# A minibinder against an Actinomyces DUF151 protein

The starting design is a helical minibinder of 63 residues that rests its first and third helices against a DUF151 domain-containing protein from Actinomyces. The structures and binding effects described here all come from computation, with nothing measured in an experiment.

Target sequence, possibly one domain of the protein: MRPMHLVGIRSTAASTGLVAILVEAGGPGMVAIPVTAREGLVLSEPGPSTQPGWVGVLARSVQMLGGSILQIRLGVDADARLVCGLTLADRDEHGEVGEIPCAPGDALVLAGALDRPILASETLLRLRGVDLGEQTMHERMARWRRSLATAIPDDPPAR

Starting design: MITKLELVDLMEEWFEKIQSGEFTEGDLREMERILDKVKDDPDYREMAKDLIILLVLWEYKNR

The two are predicted to dock like this:
């Protein structure tokens, strides 16, 4: 599992779709996690006015039952679909006692509100992530130029 | 509207500036302006994603 930082919310193309941009702490990996417009607002402006009420209810409920929310874990299932879990700890234990499935947007909101770690599996980063390393980025840029060389150009010659 | 060839030229220039540490606030404003211009055009969808990746790369290198 790799620690991730939320670095921002970006608008995707012609839809109102948003993605949360997570970057691997100390590593070159990034991943974009789809979120709703409401989730994007909460994540970009954390505070009482944007925080959903369910967050507090969940956190207090776990605490009253003798547990805590440790972290969220982002991964992929067998079909490479994005999945997420909340890890829980027992008040009397020093480690994880279980994991609950959670929608990724809800999990990100919860992690931000409770100031809990966001982790990503190595498989998620490999299958759905972007490597920001110099050679990989160089190849990305070069691929665009090659793509134009094999198609009819949209940029007319000096006419 | 910026042509695809013009955008490829800019993306390569911006990438090189980010890598060399020569990327300026002026470059950032121009990159964001171009991104806003193309992000809603389906013909530029994949290039707009790579523009966002370049912005993330710059933020990552300037932490």
């Amino acid at each position: 599992m790799r620690p991730m930082h939320l670095v921002g919310i970006r608008s995707t193309a012609a839809s109102t779709g948003l993605v949360a941009i997570l970057v691997e702490a100390g590593g070159p990996g990034m991943v974009a996690i789809p979120v709703t417009a409401r989730e994007g607002l909460v994540l970009s402006e954390p505070g009482p006015s944007t925080q959903p009420g369910w967050v507090g209810v969940l956190a207090r409920s776990v605490q009253m039952l003798g547990g805590s929310i440790l972290q969220i874990r982002l991964g992929v299932d067998a079909d490479a679909r994005l999945v997420c879990g909340l890890t829980l700890a027992d008040r009397d234990e020093h480690g994880e006692v279980g994991e609950i499935p959670c929608a990724p947007g809800d999990a990100l909101v919860l992690a931000g509100a409770l100031d809990r770690p966001i982790l990503a599996s190595e498989t998620l980063l490999r299958l759905r992530g972007v490597d920001l390393g110099e050679q990989t980025m160089h190849e990305r840029m070069a691929r665009w130029r090659r793509s134009l060389a094999t198609a009819i150009p949209d940029d007319p010659p000096a006419r | 509207m910026i042509t695809k060839l013009e955008l490829v030229d800019l993306m390569e220039e911006w990438f090189e500036k980010i890598q060399s540490g020569e990327f300026t606030e002026g470059d950032l404003r121009e990159m964001e302006r171009i991104l806003d211009k193309v992000k809603d055009d389906p013909d530029y969808r994949e290039m707009a994603k790579d523009l966002i990746i370049l912005l993330v790369l710059w933020e990552y290198k300037n932490r």

Binder helix 1 follows a target helix, with V8, M11 and F15 covering the stretch from target M137 to L148, and D9 and E12 forming salt bridges to target R145. On helix 3, E46, M47 and D50 gather around target W144, while I53, V56 and Y60 reach target strand residues I21, V23 and M30. Each round mutates the working design, the best one so far.

## Round 1: V8L

V8L leaves predicted binding about the same and is set aside. Leucine keeps valine's contacts with target W144, R145 and L148 and adds M141. Other contacts shift both ways: binder F15 gains target E134, for example, while binder L57 loses target M137. These changes may cancel out.

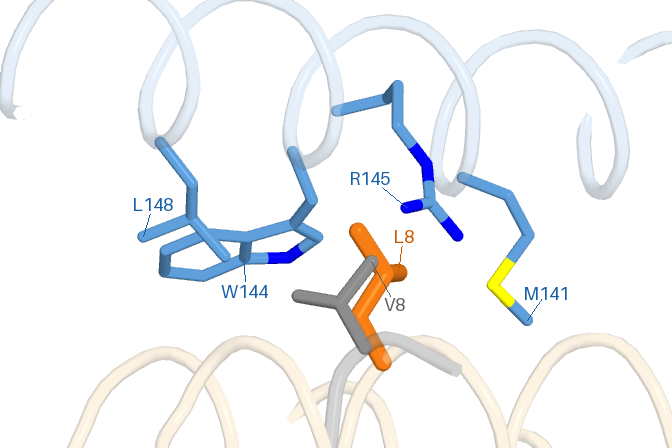
V8L with the old side chain in gray, the new one in orange, and target M141, W144, R145 and L148 in blue. In every panel, a dashed line is a polar contact in that particular model; the description keeps to bonds found in a majority of the models.

## Round 2: I53P

With I53P, the design ranks far lower. Isoleucine lies against target M30, V130 and M137, whereas the proline variant cannot be placed reliably. Proline lacks a backbone NH, so it probably distorts helix 3 as well as giving up hydrophobic contact.

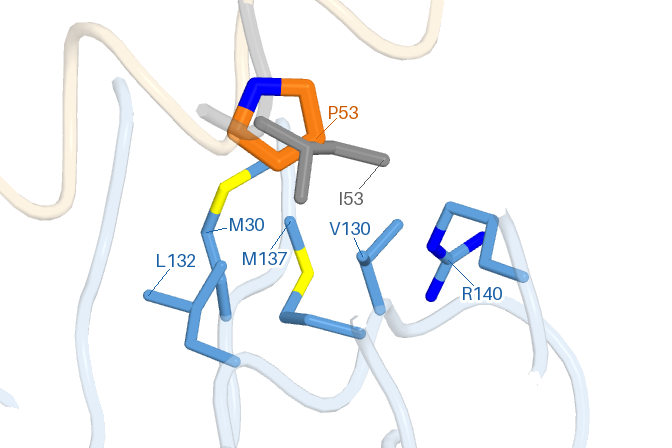
I53P with target M30, V130, L132, M137 and R140.

## Round 3: E46I and L54M

Together, E46I and L54M make predicted binding much weaker. Beforehand, binder E46 touches target W144 and binder L54 touches target M141. Afterward there is no trustworthy pose to inspect, and either mutation, or both, could be responsible.

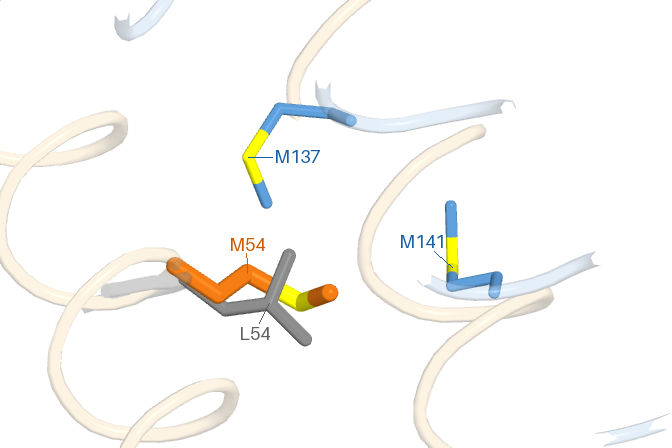
L54M beside target M137 and M141.

## Round 4: I52R

I52R ranks far below the working design. Isoleucine leans on target R10, and the variant's placement is uncertain. Repulsion between the new arginine and R10 is a plausible cause.

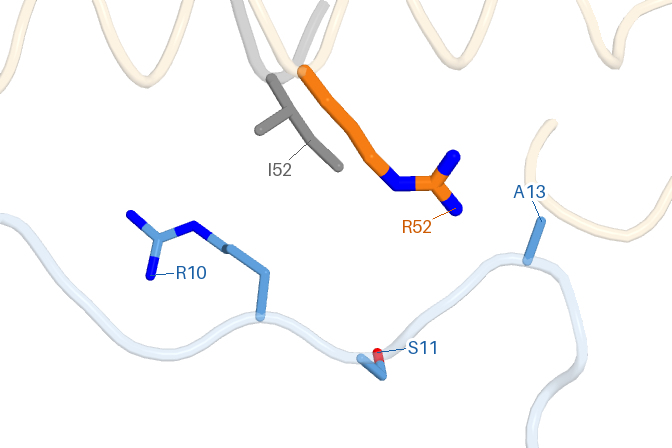
I52R with target R10, S11 and A13.

## Round 5: I53L and Y60K

Predicted binding is much stronger with I53L and Y60K, and both enter the working design. L53 retains target M30, V130 and M137 and extends to L132 and R140. K60 preserves tyrosine's contact with target V23 and its hydrogen bond to the G27 backbone, adding another to the E24 backbone. Elsewhere, binder R63 picks up target H5 and V7, and binder L54 moves from target M141 to M137, which binder L57 releases.

Leucine branches farther from the backbone and may fit this hydrophobic patch better, while lysine's flexible amine suits backbone carbonyls. Neither mutation is tested alone, so the credit belongs to the pair.

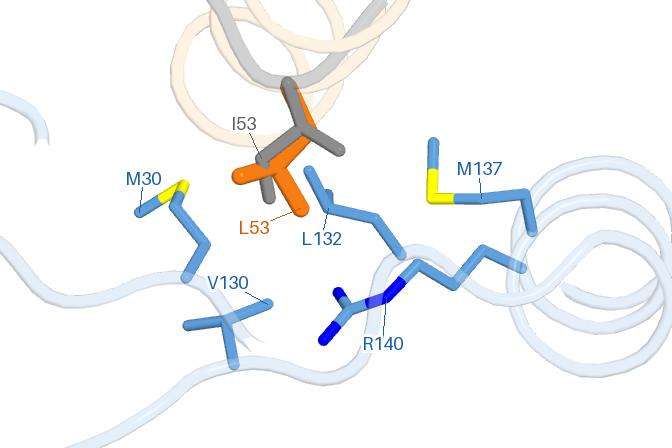
I53L among target M30, V130, L132, M137 and R140.

## Round 6: L54D

L54D sharply weakens predicted binding. Leucine sits against target M137, and no dependable complex emerges with aspartate. A short, charged side chain is probably costly beside this nonpolar surface.

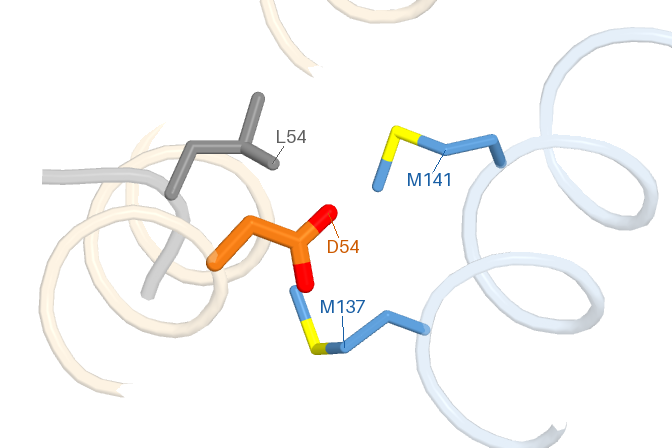
L54D, laid onto the earlier design's pose, with target M137 and M141.

## Round 7: V56Y

The V56Y variant ranks much lower. Valine nestles against target I21 and M30, but with tyrosine the binder has no convincing position. The ring may be too large for the space over these strands.

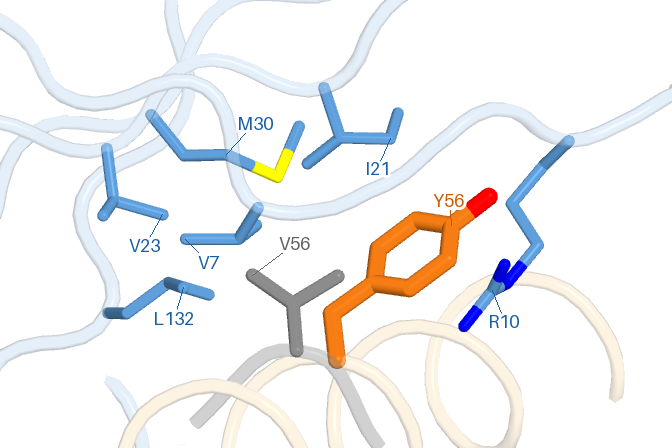
V56Y with target residues including I21, V23 and M30.

## Round 8: V56M

V56M also makes predicted binding far weaker. Methionine keeps target I21 but loses M30. Binder L53 loses target M30 too, and binder R63 parts from target V7. Taken with the tyrosine result, this suggests that compact valine lets helix 3 seat in a way that longer side chains disturb.

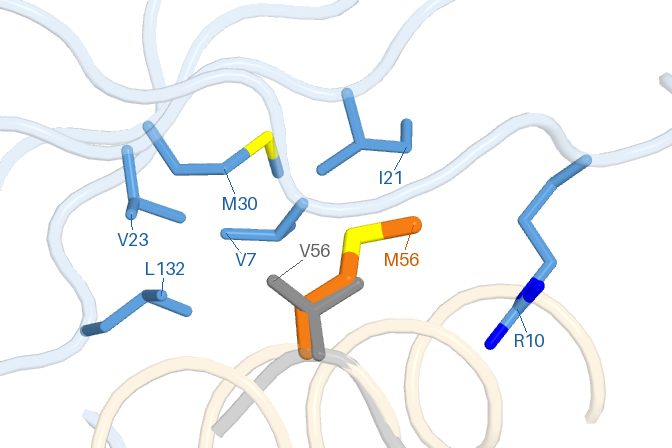
V56M with target residues including V7, I21 and M30.

## Round 9: M11I and F15N

Combining M11I with F15N sends the design far down the ranking. Binder M11 originally meets target M141, and binder F15 covers target M137, H138 and M141. The variant yields no reliable arrangement. Losing the aromatic ring, adding a β-branched residue to the helix, or both could explain the drop.

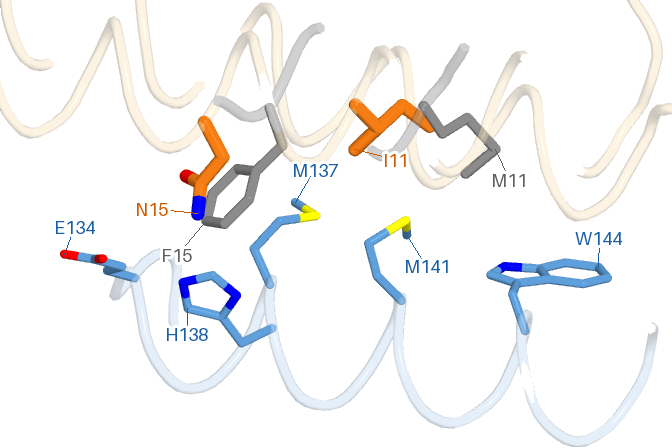
M11I and F15N with target E134, M137, H138, M141 and W144.

## Round 10: V8L

On the design carrying L53 and K60, V8L gives stronger predicted binding and is kept. Leucine again adds target M141 to valine's W144, R145 and L148. Binder E12 gains target M141 and binder F15 gains target E134, while binder L5 and M11 lose target L148 and M141, respectively.

Fuller coverage of the target helix may help. However, L8 makes the same contacts in round 1 without benefit, so its value seems to depend on the rest of the binder.

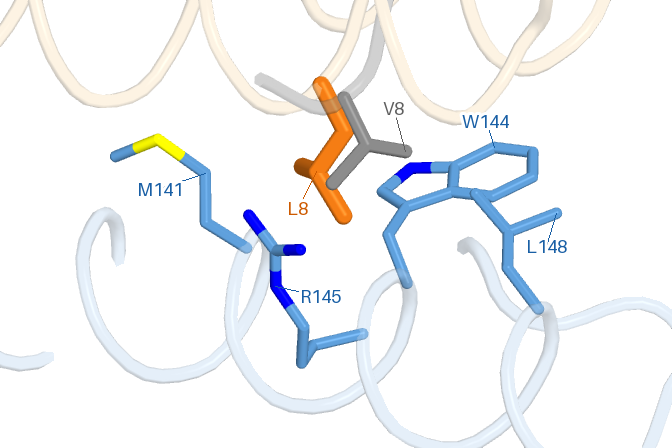
V8L against target M141, W144, R145 and L148.

## Round 11: D40N

D40N ranks about level with the working design and is not adopted. By now this loop aspartate only grazes target A13, and asparagine makes no consistent contact. The charge appears to matter little at this edge of the interface.

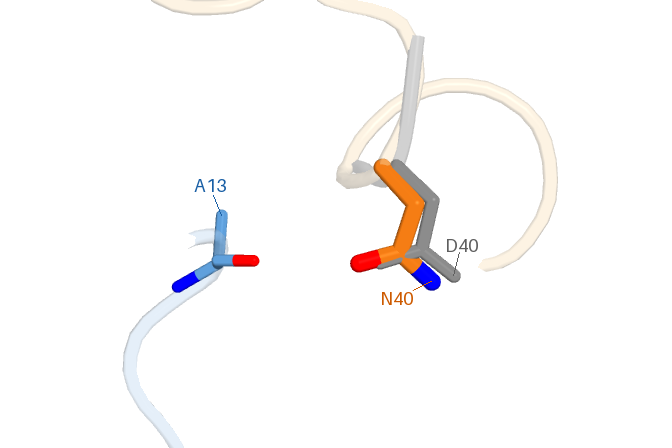
D40N near target A13.

## Round 12: I52F

Predicted binding is essentially unchanged by I52F, so isoleucine stays. In the working design I52 no longer holds a persistent contact, whereas phenylalanine reaches target R10 and I21. The contacts do not explain why this brings no gain.

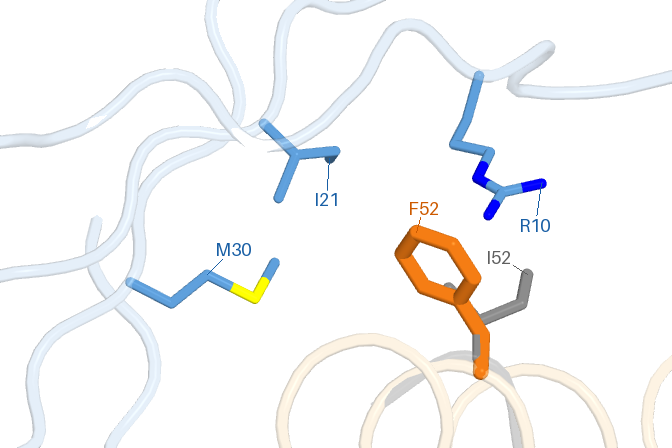
I52F with target R10, I21 and M30.

## Round 13: Q19M and I52F

Pairing Q19M with I52F hardly moves the ranking, and neither is retained. Methionine rests on target E134, which glutamine merely brushes. Binder F52 again meets target R10 and I21, and binder V56 gains target L132. A broader interface is evidently not enough to lift the design.

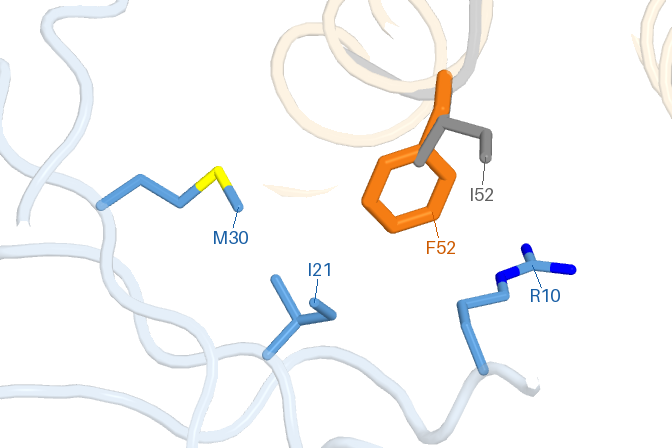
I52F beside target R10, I21 and M30.

## Round 14: Q19M

Alone, Q19M has little effect on predicted binding, and the working design stands. The glancing contact with target E134 again becomes firmer, but a nonpolar side chain may gain little from a charged neighbor.

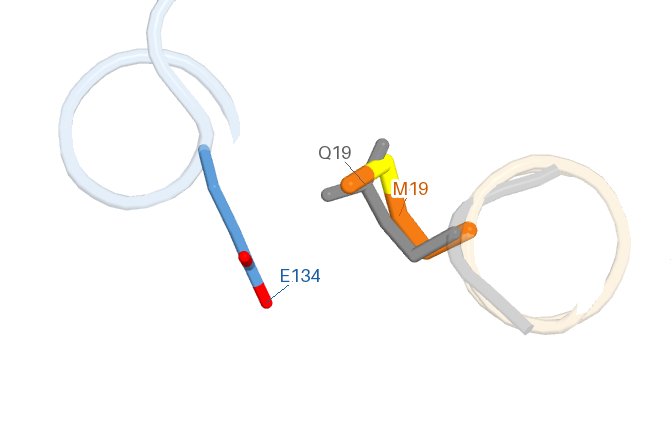
Q19M next to target E134.

## Round 15: E46F and L53E

E46F with L53E ranks far lower. Binder E46 had lain against target W144, and binder L53 among target M30, V130, L132, M137 and R140. No credible pose remains. Burying glutamate in that mostly hydrophobic patch is a likely penalty despite nearby R140, though its effect cannot be separated from that of E46F.

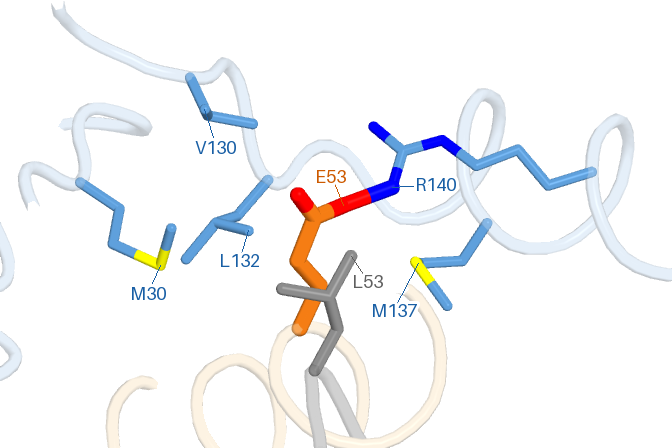
L53E with target M30, V130, L132, M137 and R140.

## Round 16: F15K

With F15K, predicted binding holds about steady, and phenylalanine stays. Lysine maintains the contacts with target M137, H138 and M141 but drops E134. Binder M11 regains target M141 as binder L53 loses target M137. Lysine's long aliphatic stem may stand in for much of the ring.

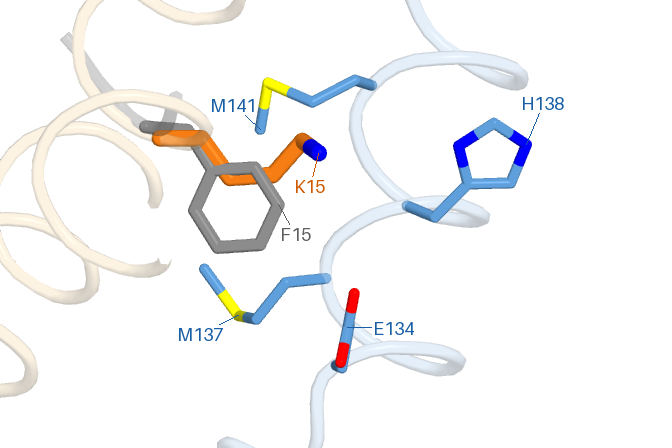
F15K with target E134, M137, H138 and M141.

## The final design: V8L, I53L and Y60K

The best design overall carries V8L, I53L and Y60K. It ranks far higher than the start, and its interface is predicted with confidence.

Final sequence: MITKLELLDLMEEWFEKIQSGEFTEGDLREMERILDKVKDDPDYREMAKDLILLLVLWEKKNR

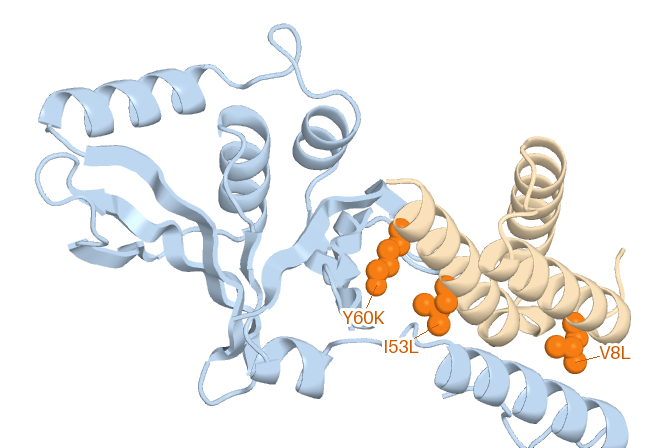
The final complex, with the target in pale blue, the binder in pale orange and the side chains that differ from the start as orange spheres.

## What this target wants from a binder

On helix 3, the predictions favor closely fitted hydrophobic side chains: leucine at 53 in the patch around target M30, V130 and L132, leucine at 54 beside target M137, and a small valine at 56 over target I21 and M30. They favor L53 together with K60, which donates hydrogen bonds to the target backbone at E24 and G27.

On helix 1, they favor leucine at 8 against target M141, W144, R145 and L148, once L53 and K60 are present. Position 15 accepts phenylalanine or lysine, which suggests that nonpolar reach matters more than aromaticity. The modelled interface also keeps salt bridges from binder D9 and E12 to target R145 and from binder D50 to target R140, although no round tests them.

The predictions disfavor arginine at binder position 52, proline at 53, aspartate at 54, and tyrosine or methionine at 56. E46I with L54M, M11I with F15N, and E46F with L53E are disfavored as pairs, with the individual effects unresolved. Extra contact from methionine at 19 or phenylalanine at 52 brings no clear predicted benefit, nor does removing the charge at 40.